The target is a DUF1934 domain-containing protein from Paenibacillus, possibly a single domain of it: MAANKEIRLVVKSVQDDSTTDQTVIAEWYPKEKSGYIRYREAESEMGKTTTTVKVGTDEIKIIRHGELQSEQTFALHKRLPGFYRTPQGIIHLETITHKLDIHMVDGIGRLSWEYELFVQQESVGSFSLTLETEPYVVH

The starting binder is a nanobody, numbered sequentially along its chain: QVQLQESGGGLVQPGGSLRLSCAASGSSLSRFGMGWYRQPPGKQREWVATITISGKAKYADSVKGRFAISRDNAKNTVYLQMNDLKPEDTAVYYCNALNARSLSWGQGTQVTVSS

Modelled complex:
């Protein structure tokens, strides 16, 4: 059984002409044909939130816990449910993914996808996410 | 984390106007699409309007021609100008901010349209 390892992760998000970048040290947890990446979000942007990215063969699932609580699933050409939890109740999310590229070997590689997001069944726009990882070694 | 606070709600007679404000802190709104939603008494939250990062607005059919969404990134604020208000516009109004990584909601402001 392979142990988890630290990786350097760059998260790039694009919406319209706006791009944001975040670089963090994350943990890779391997599974037989998949795995997940776990990292803490930048506190100034997302509060004390931990993000888990489950990397499957043909899908990506993003789970957030802490000050932000949400789940979203992305699979090519599928309209998939998700949620975002508020003090006033659960907000229903849906995604339709138009491009999904998963190129990752033992936690190193690149994930890229483009999707349309629906909030309470109404489209709120299109988004692009790219996760790039490289080995992280502390001497 | 973007924190949103709505204001400007209140009691108004049919035909009247209100301007709602959604002030943001913790991050610049220039990186977010913004929206207004409302929750009428006893009903689910419904979409009212959105405005993209580039400033393009869309509206629900029930409010087209009466409501206008705008953003002022320098003041880190989004507005909803509501004109010709009707009793069916009575609701708690919420703003949101979203990008590919996060979705934030305000706490809401009550709008009541009654004679």
């Amino acid at each position: 059984m392979a142990a988890n390892k630290e990786i350097r992760l760059v998260v790039k998000s694009v919406q319209d002409d706006s791009t944001t970048d975040q670089t963090v040290i994350a943990e890779w947890y391997p599974k037989e044909k998949s795995g997940y990446i776990r990292y803490r979000e930048a506190e100034s942007e997302m509060g004390k939130t931990t993000t888990t990215v489950k990397v499957g063969t043909d899908e990506i699932k993003i789970i957030r816990h802490g000050e932000l609580q949400s789940e979203q699933t992305f699979a090519l050409h599928k309209r998939l449910p998700g949620f975002y939890r508020t003090p006033q109740g659960i907000i229903h999310l849906e995604t339709i993914t138009h491009k999904l590229d998963i190129h990752m070997v033992d936690g190193i590689g690149r994930l890229s996808w483009e999707y349309e997001l629906f909030v309470q069944q109404e489209s709120v726009g299109s988004f692009s996410l790219t996760l790039e990882t490289e080995p992280y070694v502390v001497h | 984390q973007v924190q949103l606070q709505e204001s400007g709600g209140g009691l108004v007679q049919p035909g009247g106007s209100l301007r709602l404000s959604c002030a943001a802190s913790g991050s610049s709104l220039s990186r977010f699409g913004m929206g207004w939603y409302r929750q009428p008494p006893g009903k689910q939250r419904e979409w009212v309007a959105t405005i993209t990062i580039s400033g393009k607005a869309k509206y629900a059919d029930s409010v087209k021609g009466r409501f206008a969404i705008s953003r002022d990134n320098a003041k880190n604020t989004v507005y909803l100008q509501m004109n010709d208000l009707k009793p069916e516009d009575t609701a708690v109004y919420y703003c949101n901010a979203l990008n590919a990584r996060s979705l934030s909601w305000g706490q809401g402001t009550q709008v009541t349209v009654s004679s």

The site consists of strands and neighboring loops, with hydrophobic target residues such as Y84, I91, V124 and F127 among charged ones such as E45, R64 and E122. The nanobody meets it with CDR3, CDR2 and several framework residues. Every structure and outcome here comes from prediction, and no binding has been measured.

Round 1 makes A100P in CDR3, and predicted affinity is lower. The alanine lies against target F127 and L129, with a backbone hydrogen bond to Y115. The proline variant cannot be placed reliably. Proline lacks an amide hydrogen and constrains the backbone, so it may disturb this loop.

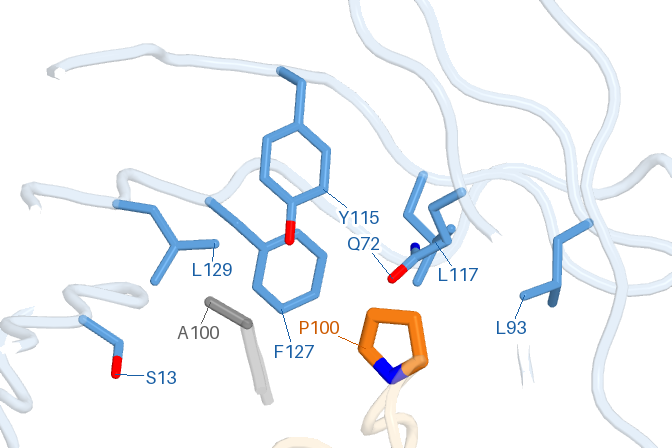
A100P is overlaid on the earlier pose near target Y115, F127 and L129, with the old side chain gray, the new one orange and target residues blue. Only one of the repeated predictions is pictured each time, with dashes for its possible hydrogen bonds; a bond that most other predictions lack is treated as absent in the text.

Round 2 tries K58F in CDR2, which is predicted to bind worse. The lysine only grazes target S123, and the variant's pose is uncertain. A rigid ring may be hard to accommodate here, but the contacts do not establish that.

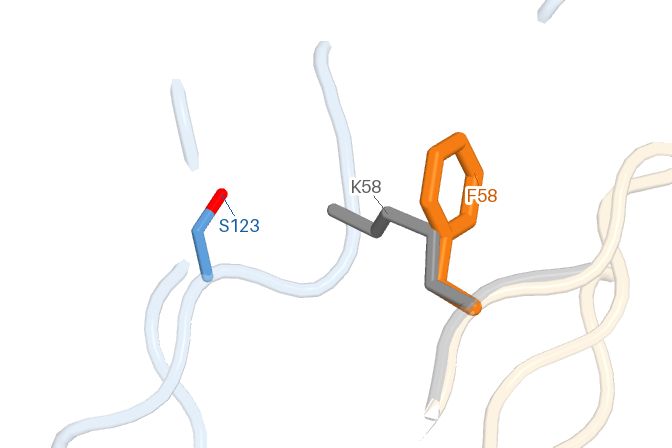
K58F is overlaid on the earlier pose beside target S123.

Round 3 makes R101W in CDR3, leaving predicted affinity about level, so the starting design stays. The arginine forms salt bridges with target E41 and E45 and a hydrogen bond with Q22. Tryptophan instead lies against target V11, M46, I62, L129 and L131, keeping the backbone bond to R64. Hydrophobic contact seems to compensate for the lost polar interactions.

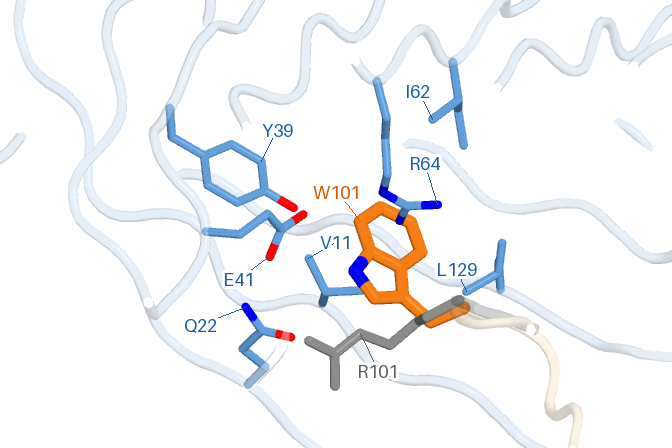
R101W is shown among target V11, Q22, E41, I62, R64 and L129.

Round 4 tests R101E, which underperforms in silico. No dependable pose emerges. The mutation puts a negative charge where arginine pairs with target E41 and E45, so repulsion is a plausible cause.

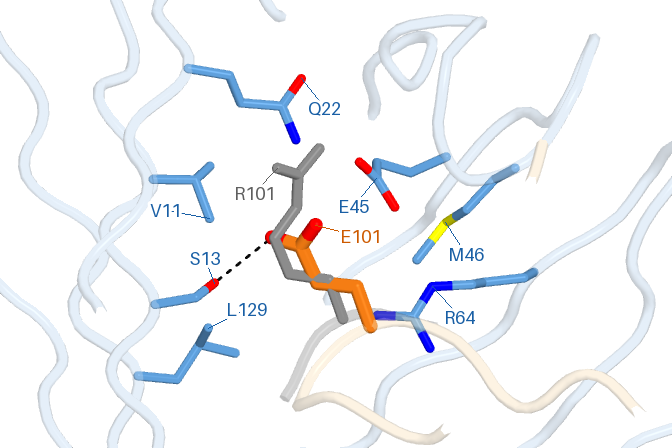
R101E is shown near target Q22, E45, M46 and R64.

Round 5 combines T52A/K58S in CDR2. Predicted affinity is much higher, and this becomes the running best. The old side chains only brush target D16 and S123, whereas A52 rests against target V124 and S58 against E122. The whole pose shifts: binder Y37 moves from target V119 to I91, and binder W47 from E122 to Q120. Binder R31 gains a backbone hydrogen bond to target Q15, while binder I53 loses its bond to D16. Smaller side chains may let CDR2 settle closer to the strand, though this round cannot divide the credit.

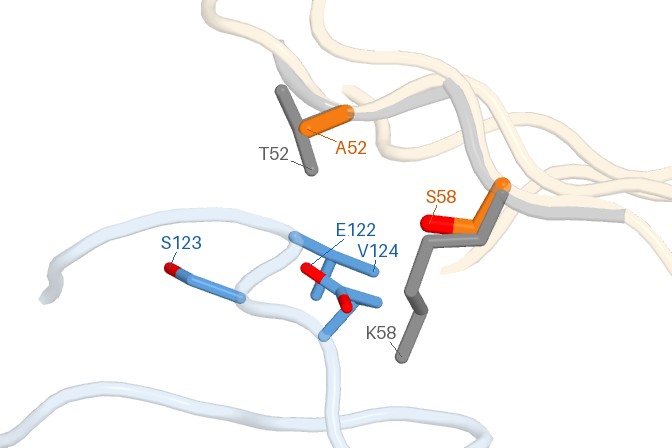
T52A/K58S is shown by target E122, S123 and V124, with the old binder overlaid on the new pose.

Round 6 introduces R101S, which is predicted to bind better and is carried forward. In the shifted pose, the arginine pairs with target E41 and touches M46, but also sits near the positive R64. Serine makes only faint contact with target R64, L68 and Y84. Elsewhere, binder R45 gains a hydrogen bond to the target Q88 backbone, and binder Q1 loses its bond to S44. With both charges nearby on the target, a neutral residue may be easier to accommodate, which also fits the tolerated tryptophan and disfavored glutamate.

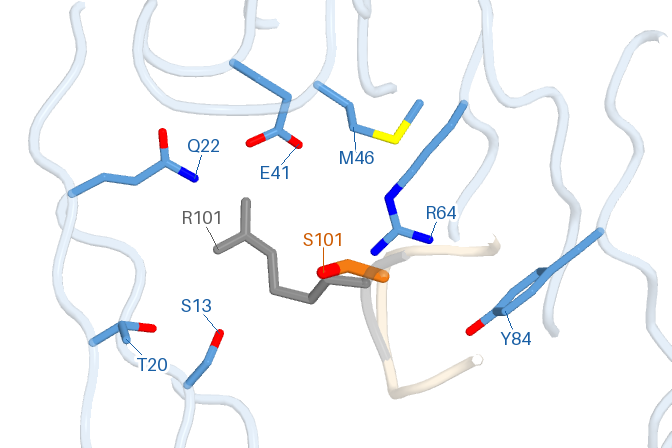
R101S is shown near target E41, M46, R64 and Y84.

Round 7 makes I53R in CDR2, and predicted affinity is far lower. The isoleucine now lies against target V124, and their backbones share a hydrogen bond. Arginine gives up both interactions for a salt bridge with target D16. Binder A52 also loses V124, and binder K56 loses its salt bridge with target E122. The new ion pair apparently cannot replace a close fit along the strand.

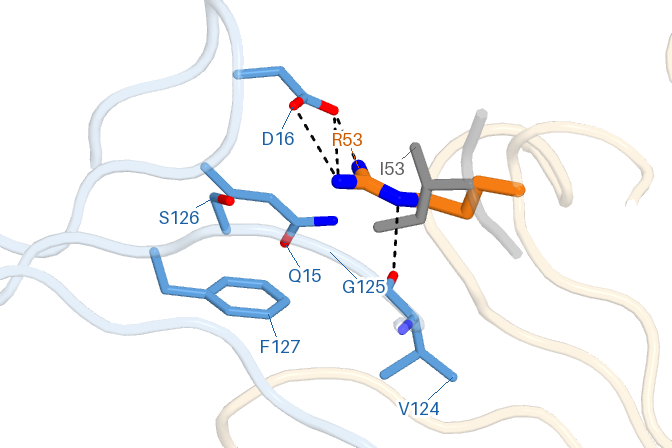
I53R is shown near target D16, V124 and F127.

Round 8 tries A100I, which underperforms by a wide margin in silico. In the running best, the alanine touches target F127 and makes a backbone hydrogen bond to Y84. Isoleucine keeps that bond, adds one to target R64, and trades F127 for Q72, F74 and Y115. Meanwhile, binder I53 loses its side-chain contact with target V124. The extra bulk may reposition the binder at the expense of CDR2.

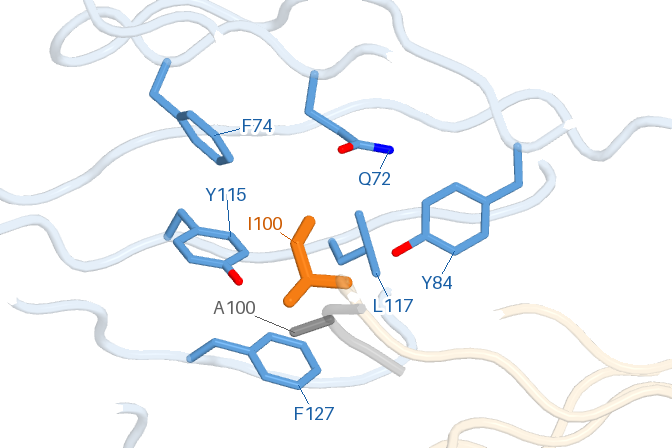
A100I is shown among target Q72, F74, Y84, Y115 and F127.

Round 9 makes N96D in CDR3, and the variant is predicted to bind much worse. The asparagine has only marginal contact with target I91, and the variant has no trustworthy pose. A charge near this hydrophobic surface could be costly, but so slight a contact explains little.

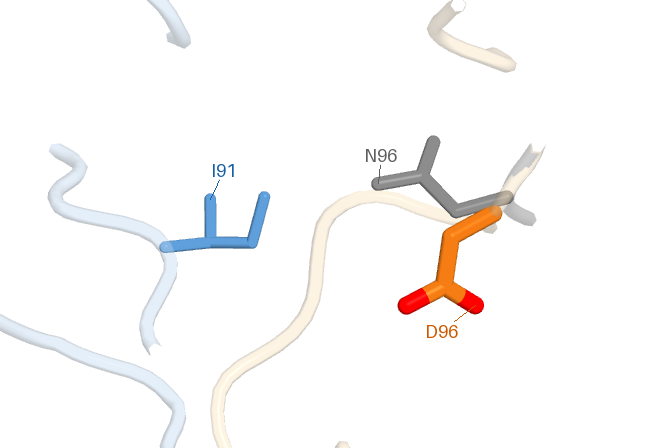
N96D is overlaid on the earlier pose beside target I91.

Round 10 tests L103P in CDR3, with a large drop in predicted affinity. Proline touches the same target residues as leucine: Y84, T86 and I91. The changes lie elsewhere. Binder A52 loses its contact with target V124, whose backbone now bonds to binder G33 in place of I53, and binder L98 loses target V119. A differently shaped residue here may alter how the whole nanobody sits.

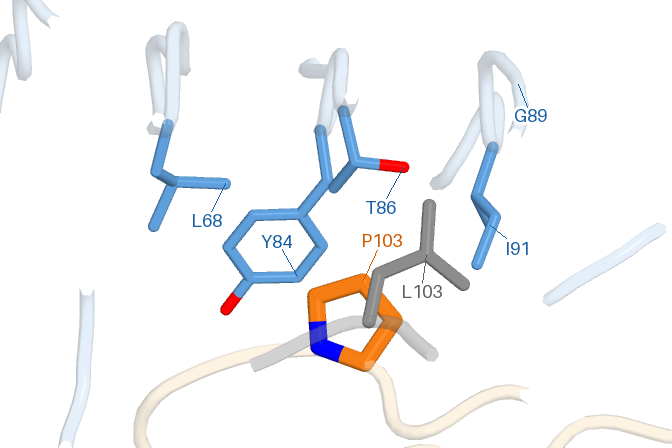
L103P is shown against target Y84, T86 and I91.

Round 11 introduces F32Y in CDR1. It outperforms the running best in silico and replaces it. Phenylalanine only skims target Q15, whereas tyrosine hydrogen-bonds to target E45. Binder S102 also gains contact with target E45 and M46. The added hydroxyl suits a carboxylate partner and probably helps hold this target loop against CDR3.

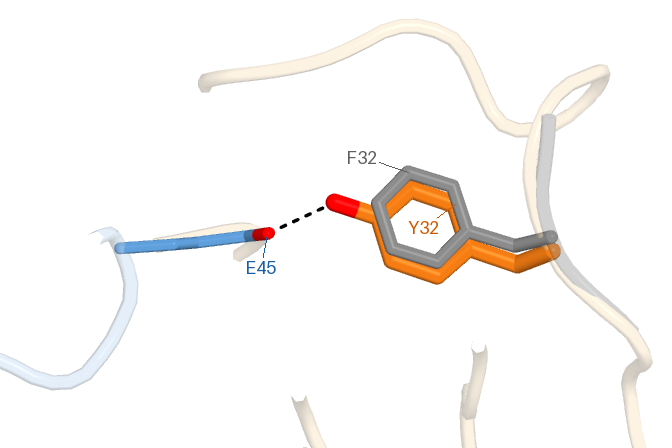
F32Y is shown beside target E45.

Round 12 makes L103I, and predicted affinity is much lower. Isoleucine keeps target Y84 and I91 but loses T86. Binder W105 gains a hydrogen bond to T86 while losing target G89, and binder S102 loses target E45 and M46. Isoleucine branches nearer the backbone than leucine does. Together with the proline result, this suggests that shape matters here as well as hydrophobicity.

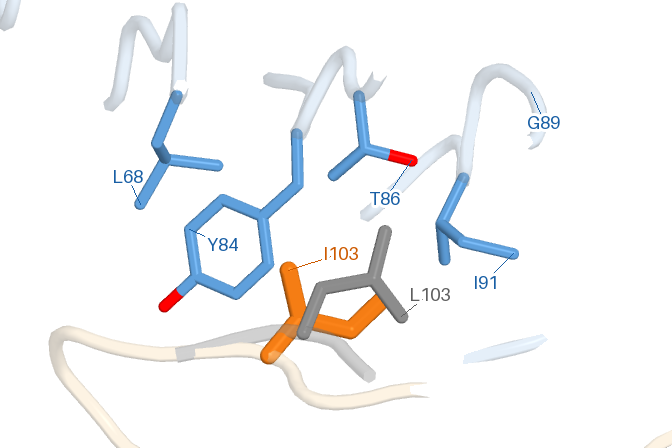
L103I is shown near target Y84, T86, G89 and I91.

Round 13 combines I53S/A100R, a pair predicted to bind far worse. Serine loses the isoleucine's backbone bond to target V124 and its close contact with V124 and F127. Arginine retains the alanine's contacts and hydrogen-bonds to target S13, but brings its charge near target R64. Binder Y32 and S102 both lose hold of target E45. Either mutation could be responsible, since both positions have already resisted other substitutions.

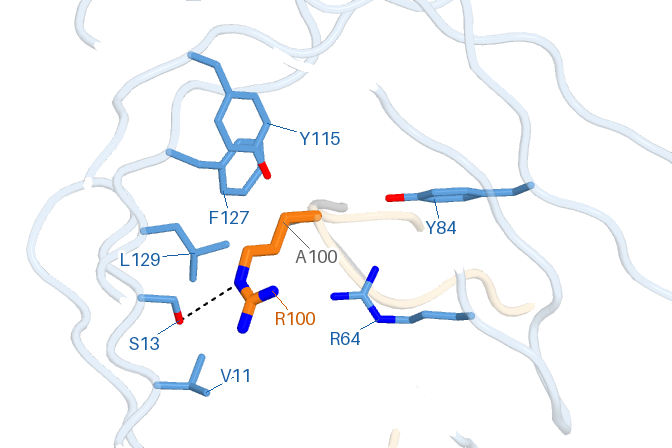
A100R is shown near target S13, R64, Y84 and F127.

Round 14 restores the original threonine with A52T, which underperforms heavily in silico. Alanine sits against target V124, while threonine loses that contact and just reaches S123. A new hydrogen bond from binder S58 to target E122 does not compensate. This reversal isolates position 52 and suggests that its small size matters, while the separate contribution of K58S remains unknown.

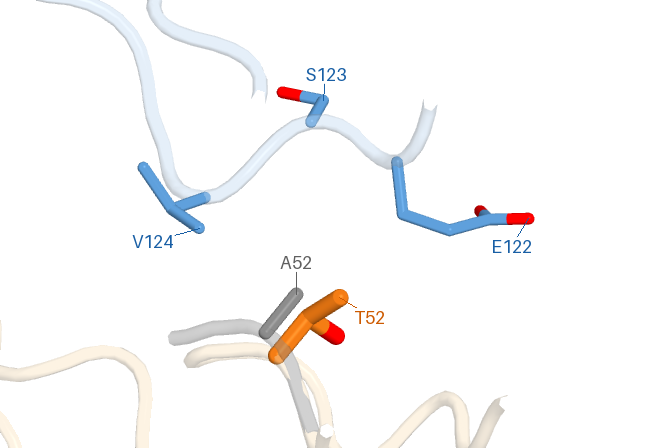
A52T is shown beside target E122, S123 and V124.

Round 15 tries L98F in CDR3, and predicted affinity is far lower. Leucine spans target Y84 and V119, whereas phenylalanine keeps V119 and exchanges Y84 for V124. Binder Y32 loses its bond to target E45, and binder S102 loses E45 and M46. The larger ring may displace CDR3 enough to loosen those contacts.

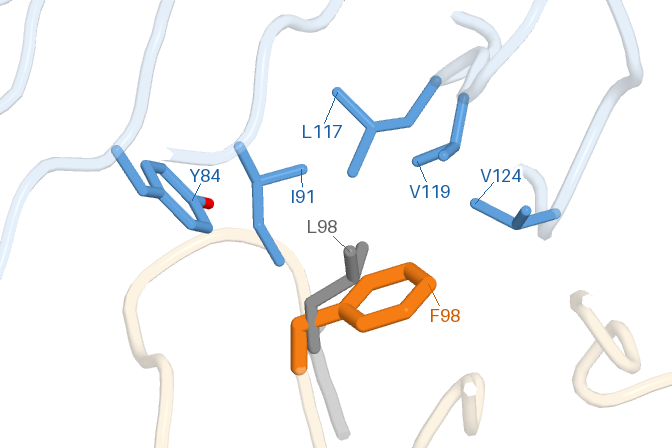
L98F is shown among target Y84, V119 and V124.

The best design overall carries F32Y/T52A/K58S/R101S, has a confidently modelled interface, and is predicted to bind far better than the start: QVQLQESGGGLVQPGGSLRLSCAASGSSLSRYGMGWYRQPPGKQREWVATIAISGKASYADSVKGRFAISRDNAKNTVYLQMNDLKPEDTAVYYCNALNASSLSWGQGTQVTVSS

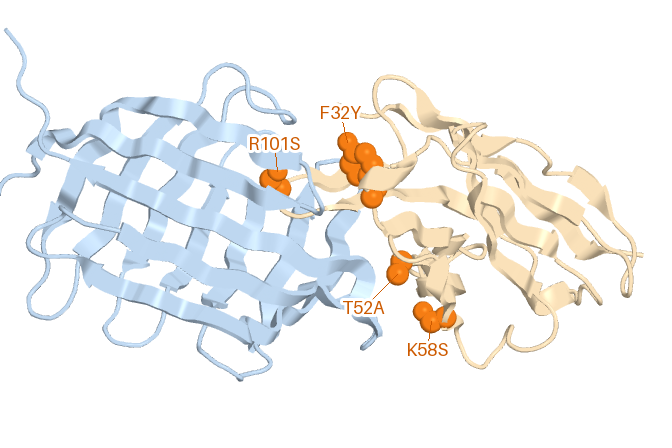
The final complex is shown with the target pale blue, the binder pale orange and the side chains that differ from the start as orange spheres.

For this target, the predictions favor closely fitting nonpolar side chains against the strands. In CDR2, that means a small alanine at 52 and isoleucine at 53, both against target V124, with the backbone bond from 53 intact. In CDR3, it means leucine at 98 against target Y84 and V119, alanine at 100 against F127, and leucine at 103 against Y84, T86 and I91. Binder Y37 and W105 also cover target I91, though neither is varied here.

Around this core, the predictions favor a tyrosine at binder position 32 to hydrogen-bond with target E45, and a small neutral residue at 101 near target R64. Binder K56 and the accompanying S58 meet target E122. The changes to avoid are added bulk at 52, 98 or 100, a ring at 58, proline at 100 or 103, isoleucine at 103, arginine at 53, and acidic residues at 96 or 101. A new salt bridge or hydrogen bond tends not to pay off in these models when it costs the fit against target V124 or the hold on the E45 loop.